User: A tryptophan sits amid the helices of this site on the damage-inducible protein DinB from Flavobacteriaceae. What are the target and the starting minibinder?

Target: MKYLFEYNWKVRDEWLNYLIQVPKEELIKKRIGGLGSIQETLFHIVKVEHNWIRDLKNEPISSLTYDAKTYDLDTLKKLSEEFRQEVKGYIDSWDGSKEFKSLHLLVGANEIRCTYGEALMHIIAHEIHHMGQLSIWSRELGLRPISSNLIHKNIMLKH

Starting binder: SEDEAMDALLADDDVRDAVVDIVRDYFEAGEEVDARVVLRELRERNGYAQDLDDEQQERLAAHIEARYGHIITPSEEEERDYFYDE

In silico complex, binder last:
């Protein structure tokens, strides 16, 4: 579980650094798929991870609302680093005892009944899904995508 | 402090489950729900917070709004935080 979070964070950081070379107009440009733009999709990834963790901790979620001026790449890097401290704290304390523990949430008309383990897996899968969108969009910009090959990221060989 | 005791009371997963059940029931009935309604239901259905005066009840309702407001008054944007937008 924790190694897939580490993989996602490494890929995310590589994208955030790589996209610095991209003009802001292209980062906020509406595109097909995802949340409409590269920048808004990155905001969504960071916010979703943190809000799920807040619910697992039974703590208030953030009330952040996307705004293209506010959440530029520099701000997203800082937000990602700040929120990751809390997320990493939860993941480091994870011992698997809650893997099958029932989690019951209500989001509008949608009742969520899953396990704490499934919630963590959902966070992981959600970011991977969106990284695929970034790969497509980077090719539209004439850039080679950041590699998503987990086996090339030294996740477990670093000890 | 009294605020710390109120936060500790609400941080219980059983309390969150009760809040979810209350809010779901109100949504299904088409009835308005806010933090004061949730407090009343927690007291009546689940036996929480029985020995509070009116001022303490108002303060606890504010804590309920702070912790569970996203359940009580959800937004369309918050729904995207929990699911894929495909």
């Amino acid at each position: 579980m924790k190694y897939l979070f580490e993989y996602n964070w490494k890929v995310r950081d590589e994208w955030l650094n790589y996209l610095i070379q991209v003009p802001k107009e292209e980062l906020i440009k509406k595109r097909i798929g995802g949340l409409g733009s590269i920048q808004e999709t990155l905001f969504h990834i960071v916010k979703v991870e943190h809000n799920w963790i807040r619910d697992l901790k039974n703590e208030p979620i953030s009330s952040l609302t996307y705004d293209a001026k506010t959440y530029d790449l520099d701000t997203l890097k800082k937000l990602s680093e700040e929120f990751r401290q809390e997320v990493k704290g939860y993941i480091d304390s994870w011992d698997g005892s809650k893997e099958f523990k029932s989690l019951h949430l209500l989001v509008g008309a949608n009742e969520i009944r899953c396990t704490y383990g499934e919630a963590l897996m959902h966070i992981i899968a959600h970011e991977i899904h969106h990284m695929g969108q970034l790969s497509i969009w980077s090719r539209e910009l004439g850039l080679r995508p950041i590699s998503s090959n987990l086996i090339h990221k030294n996740i477990m060989l670093k000890h | 402090s009294e605020d710390e005791a109120m936060d500790a009371l609400l941080a219980d997963d059983d309390v969150r489950d009760a809040v979810v059940d209350i809010v779901r029931d109100y949504f299904e009935a088409g009835e308005e729900v806010d933090a004061r309604v949730v407090l009343r239901e927690l007291r009546e259905r689940n036996g929480y917070a029985q020995d509070l005066d009116d001022e303490q009840q108002e303060r606890l309702a504010a804590h309920i709004e702070a912790r569970y407001g996203h359940i009580i008054t959800p937004s369309e944007e918050e729904e995207r935080d929990y699911f894929y937008d495909e």

Advisor: That tryptophan is the target's Trp52, and the binder's Tyr82 rests against it. The binder's helix 5 lies across this region, while its helix 2 covers the target strand around Leu106. All structures and binding effects here are computed, and none is measured. Each round makes substitutions in the parent, the best binder so far.

User: What happens with valine 23 to phenylalanine and glutamate 79 to glutamine?

Advisor: Predicted binding stays about level, so the parent is kept. Phe23 leans on the target's Leu106 just as valine does. Glu79, in helix 5, packs against the target's Val107, whereas glutamine only grazes Val107 and Asn110.

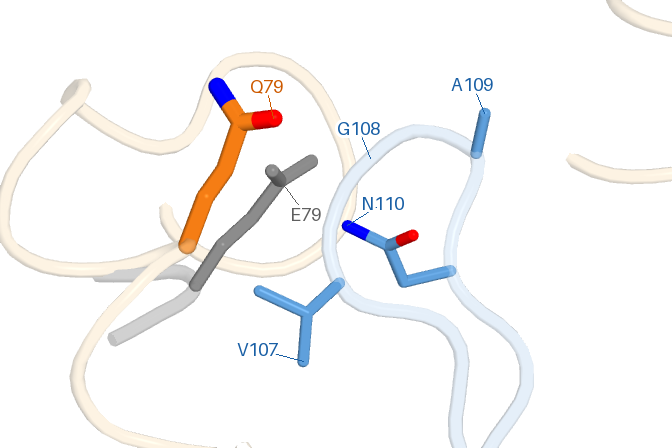
Glutamate 79 to glutamine near the target's Val107 and Asn110, with the old side chain gray, the new one orange and target residues blue. These views use one predicted model apiece and draw its polar contacts as dashes; the text goes by what most predictions agree on, which may be fewer bonds.

User: And glutamate 77 to tyrosine with tyrosine 84 to aspartate?

Advisor: The pair draws even in the prediction, and the parent stays. In helix 5, Tyr77 gives up glutamate's salt bridge to the target's Lys47 and its packing on Thr65. In the following loop, Asp84 trades packing on the target's His122, His126 and His129 for hydrogen bonds to His44, His126 and His130. A gain may offset a loss, but the pair cannot establish that.

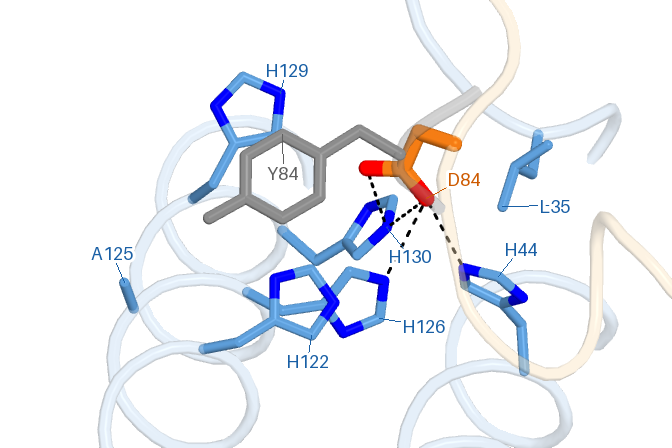
Tyrosine 84 to aspartate, with the target's His44, His126 and His130.

User: How about isoleucine 71 to valine and tyrosine 82 to tryptophan?

Advisor: Together they are predicted to diminish binding and are dropped. Val71, in helix 4, still touches the target's Leu106. Trp82 stays against the target's Trp52 and reaches Asn51, Ile61 and Leu105, but loses tyrosine's hydrogen bond to Asp55 and its contact with Ile112. The binder's His70 also loses its bond to Asp55. The larger ring may disturb this polar spot, though the valine could share the blame.

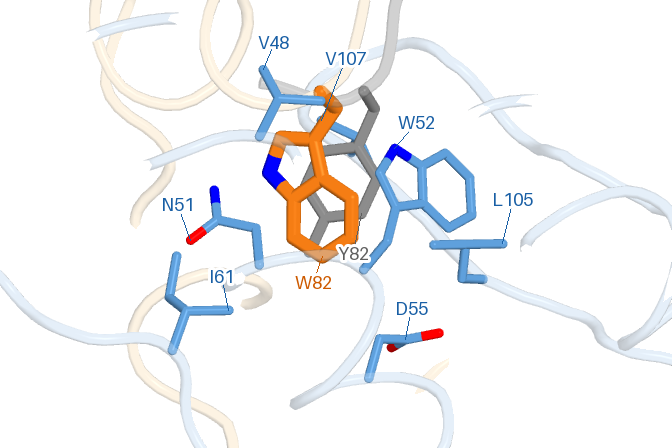
Tyrosine 82 to tryptophan among the target's Asn51, Trp52, Asp55 and Val107.

User: What about arginine 67 to lysine with glutamate 79 to methionine?

Advisor: This design comes out ahead in the prediction and becomes the parent. Lys67, in helix 4, keeps arginine's hydrogen bond to the backbone of the target's Asn58 and adds packing on Asn58 and Pro60. Met79 covers the target's Gly108 as well as Val107, a nonpolar surface that plausibly suits a greasy, flexible chain better than a charged one. This round cannot separate the two effects.

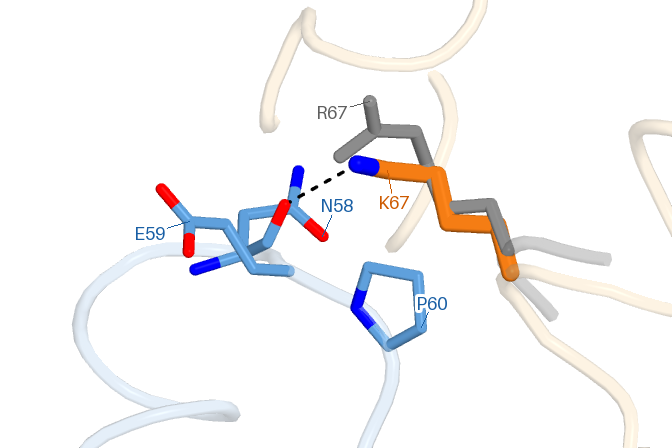
Arginine 67 to lysine beside the target's Asn58, Glu59 and Pro60.

User: Does aspartate 12 to asparagine matter?

Advisor: It makes no real difference to predicted binding and is left out. Either side chain at this loop position only brushes the target's Asn58, so the charge seems to have little to do.

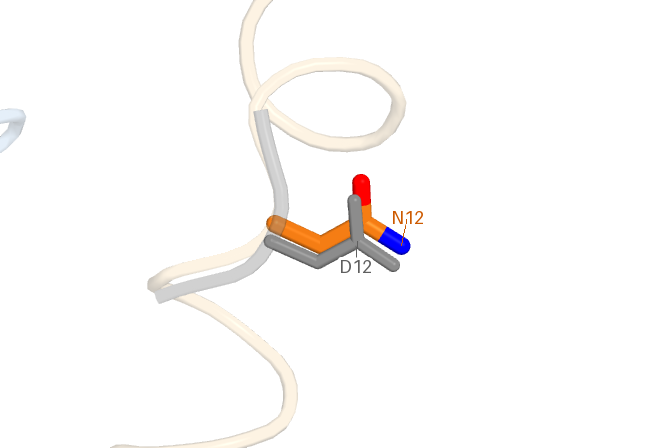
Aspartate 12 to asparagine, with no target residue near enough to draw.

User: What does glutamate 77 to tyrosine do alone?

Advisor: It falls far behind the parent in the prediction and is discarded. The salt bridge to the target's Lys47 and the packing on Thr65 vanish, and the ring merely skims Ser63 and Val107. A neutral ring cannot replace a charge pair, which probably contributes. The same substitution is tolerated alongside Asp84 in the earlier parent, however, so its cost appears to depend on context.

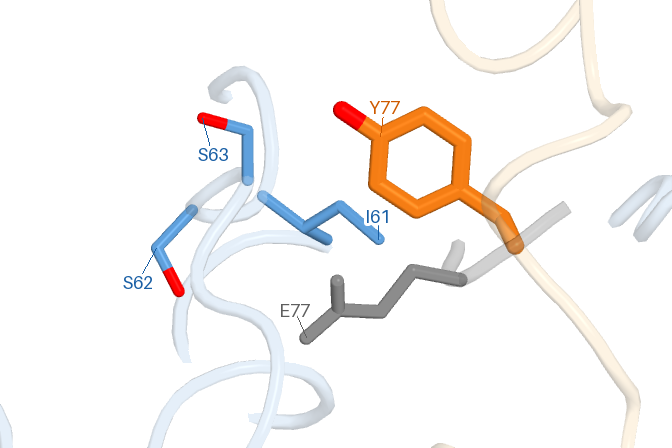
Glutamate 77 to tyrosine near the target's Ile61, Ser62 and Ser63, with the old binder laid onto the new pose.

User: And glutamate 86 to methionine?

Advisor: Predicted binding is essentially unchanged, as is the parent. Neither residue at the binder's tail holds a steady contact with the target in this comparison.

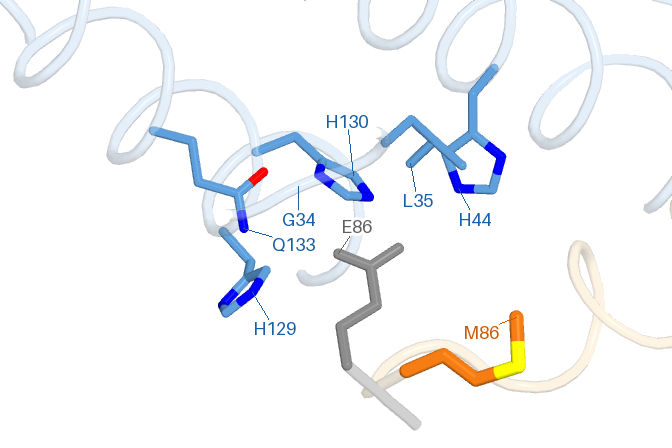
Glutamate 86 to methionine near the target's Leu35, His129 and His130.

User: How does arginine 80 to glutamate fare?

Advisor: It is predicted to diminish binding, so arginine stays. In this parent, Arg80 of helix 5 lies on the target's Leu35 and forms a salt bridge with Glu40. Glutamate hardly reaches Leu35 or His44 and cannot pair with another acid, a likely reason for the drop. The binder's Asp81 also loses its hydrogen bond to the target's His44.

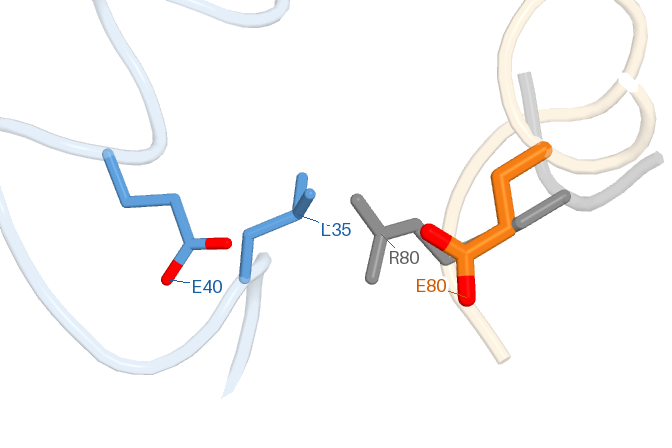
Arginine 80 to glutamate, with the target's Leu35 and Glu40.

User: What about aspartate 17 to asparagine?

Advisor: The prediction puts it far behind, and it is not kept. Its own contacts do not explain this: Asp17, in helix 2, scarcely touches the target's His104, and asparagine has no steady partner. Nearby, though, the binder's Asp13 loses its links to the target's Asn58 and Lys101, and Arg16 loses its bond to the Asp55 backbone. Asp17 may help hold these neighbours in position.

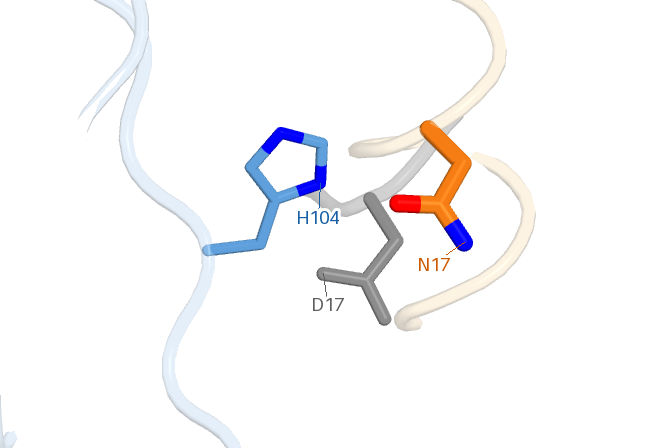
Aspartate 17 to asparagine beside the target's His104.

User: And phenylalanine 83 to tyrosine with tyrosine 84 to glutamine?

Advisor: The pair is predicted to diminish binding sharply and is set aside. Residue 83, at the end of helix 5, moves from the target's Asn110 to Ile112 and gains a backbone hydrogen bond to His44. Gln84 keeps tyrosine's contact with the target's His126 and adds hydrogen bonds to that residue's backbone and to His130. These local gains do not account for the result. Farther away, the binder's Asp13 and Arg16 lose contacts with the target's Asn58 and Leu105 respectively, which may reflect a shifted pose.

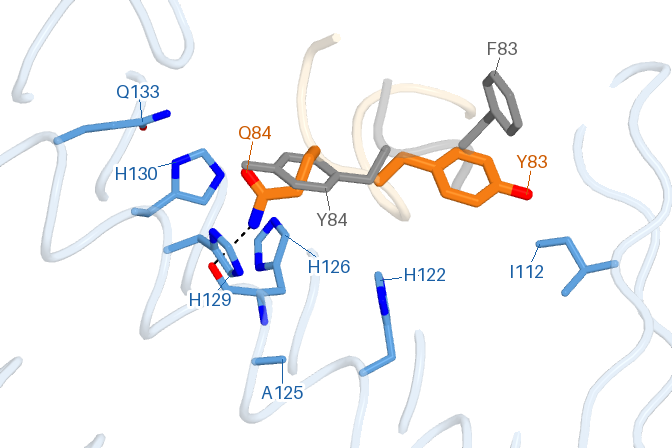
Phenylalanine 83 to tyrosine and tyrosine 84 to glutamine, with the target's Ile112, His126 and His130.

User: What happens with glutamate 77 to aspartate?

Advisor: It comes out behind in the prediction, so glutamate remains. Aspartate hydrogen-bonds to the target's Thr65 but forms no salt bridge with Lys47. The charge is the same and the chain is a carbon shorter, suggesting that reach matters here.

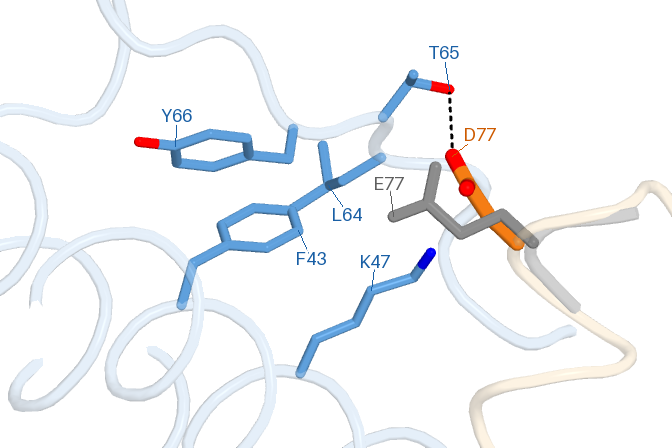
Glutamate 77 to aspartate near the target's Lys47 and Thr65.

User: How about arginine 80 to lysine and tyrosine 84 to glycine?

Advisor: These are predicted to diminish binding, and neither is carried forward. Lys80 is still positive, yet it loses the target's Glu40 and Leu35 and only grazes His44. Gly84 has no side chain to rest on the target's His126, and it may loosen the tail. Either substitution could be responsible.

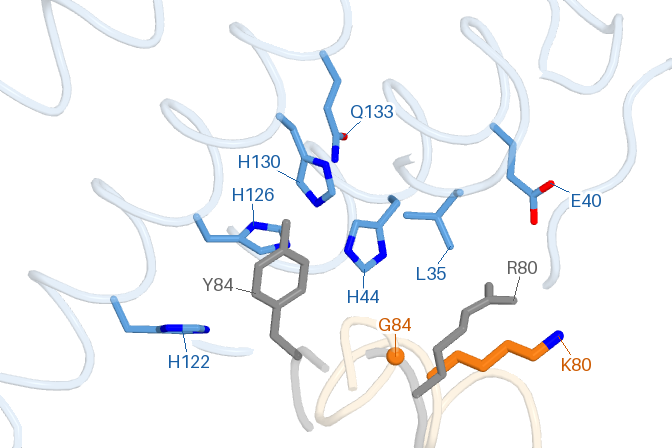
Arginine 80 to lysine and tyrosine 84 to glycine, with the target's Leu35, Glu40 and His126.

User: What about alanine 11 to leucine with arginine 16 to glutamine?

Advisor: This design comes out far behind in the prediction and is dropped. In the parent, the loop backbone at Ala11 hydrogen-bonds to the target's Asn58. Arg16, in helix 2, bonds to the target's Tyr116 and Asp55 backbone while packing on Asn58 and Leu105. The variant has no reliable placement on the target, so its contacts are unknown. Glutamine may be too short for arginine's role, or leucine may crowd the loop.

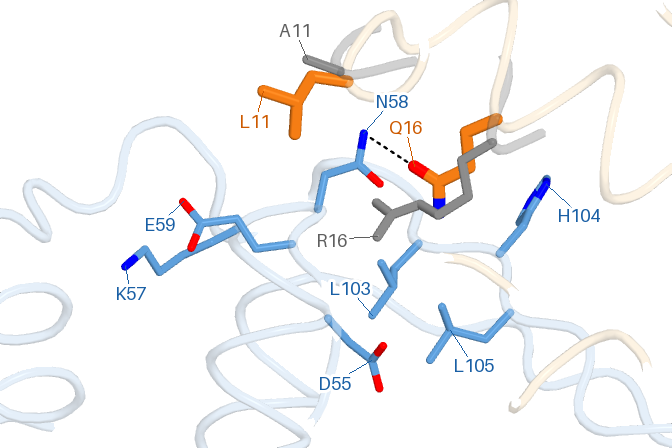
Alanine 11 to leucine and arginine 16 to glutamine, with the target's Asp55, Asn58 and Leu105.

User: And tyrosine 82 to leucine?

Advisor: Leucine is predicted to diminish binding greatly, so tyrosine stays. Tyr82 fits against the target's Trp52, Val107 and Ile112 and hydrogen-bonds to Asp55. With leucine, the complex settles into no trustworthy arrangement. Losing both the flat ring and the hydroxyl probably removes an anchor.

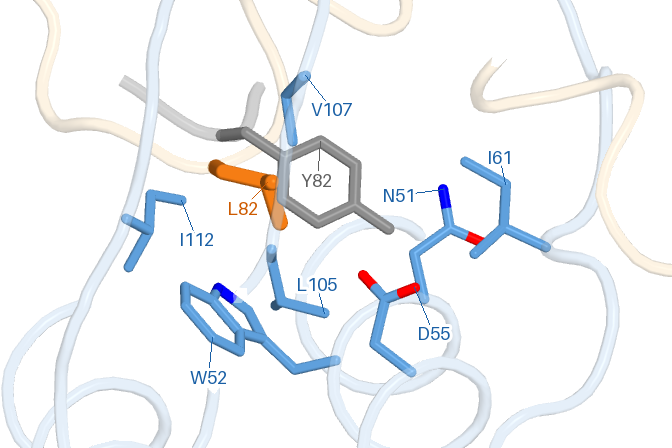
Tyrosine 82 to leucine among the target's Trp52, Asp55, Val107 and Ile112.

User: What does lysine 67 to arginine do?

Advisor: It is predicted to boost binding and is kept. Arginine retains the hydrogen bond to the target's Asn58 backbone and the packing on Pro60, though it no longer packs on Asn58. Elsewhere, the binder's Ile71 regains the target's Leu106, while Ala11 loses its bond to Asn58. The contacts offer no clear reason for the gain.

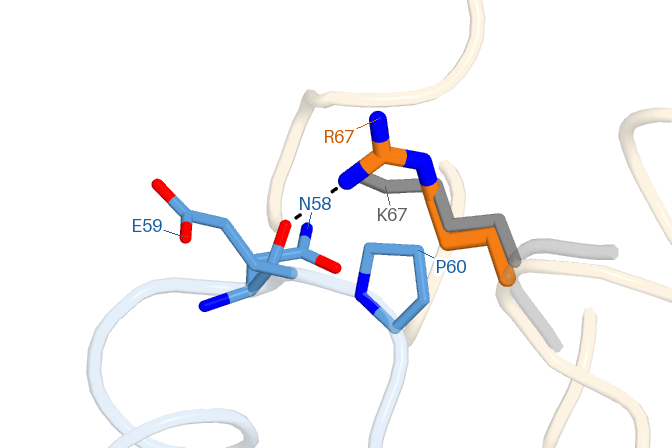
Lysine 67 to arginine beside the target's Asn58, Glu59 and Pro60.

User: Which design is best overall?

Advisor: This latest parent, which comes out far ahead of the start in the prediction, with a confidently modelled interface. With Arg67 restored, its only difference is glutamate 79 to methionine, so that substitution earns the credit.

Final binder: SEDEAMDALLADDDVRDAVVDIVRDYFEAGEEVDARVVLRELRERNGYAQDLDDEQQERLAAHIEARYGHIITPSEEEMRDYFYDE

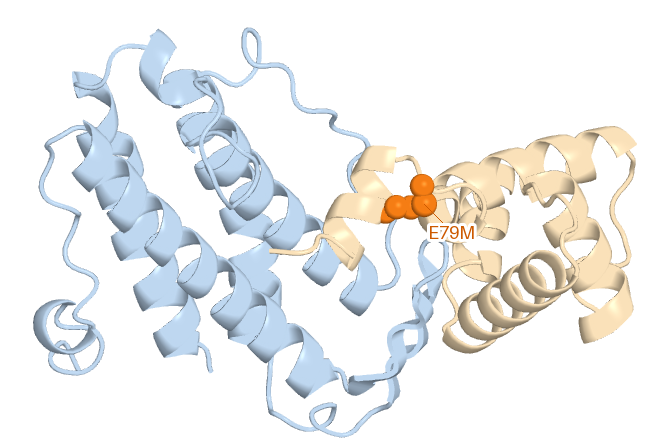
The whole final complex, with the target pale blue, the binder pale orange and the changed side chain, Met79, as orange spheres.

User: So what does this target want from a binder?

Advisor: The predictions favor tyrosine at binder position 82, with its ring on the target's Trp52 and its hydroxyl at Asp55, and methionine at 79 over the target's Val107 and Gly108. Around these, they favor long charged side chains: Glu77 for the target's Lys47, Arg80 for Glu40, and Arg67 at the Asn58 loop.

The binder's Asp13 and Arg16 form a second polar cluster with the target's Asn58, Lys101 and Tyr116, and Asp17 is worth keeping despite its faint contact. Nonpolar Val20, Val23 and Ile71 cover the target's Leu106. Binder positions 12 and 86 tolerate the substitutions tried.

The predictions argue against shortening the acid at 77, reversing the charge at 80, neutralizing 17 or putting leucine at 82. Tryptophan at 82, glutamine at 16 and glutamine or glycine at 84 are also suspect, although each appears only alongside another substitution.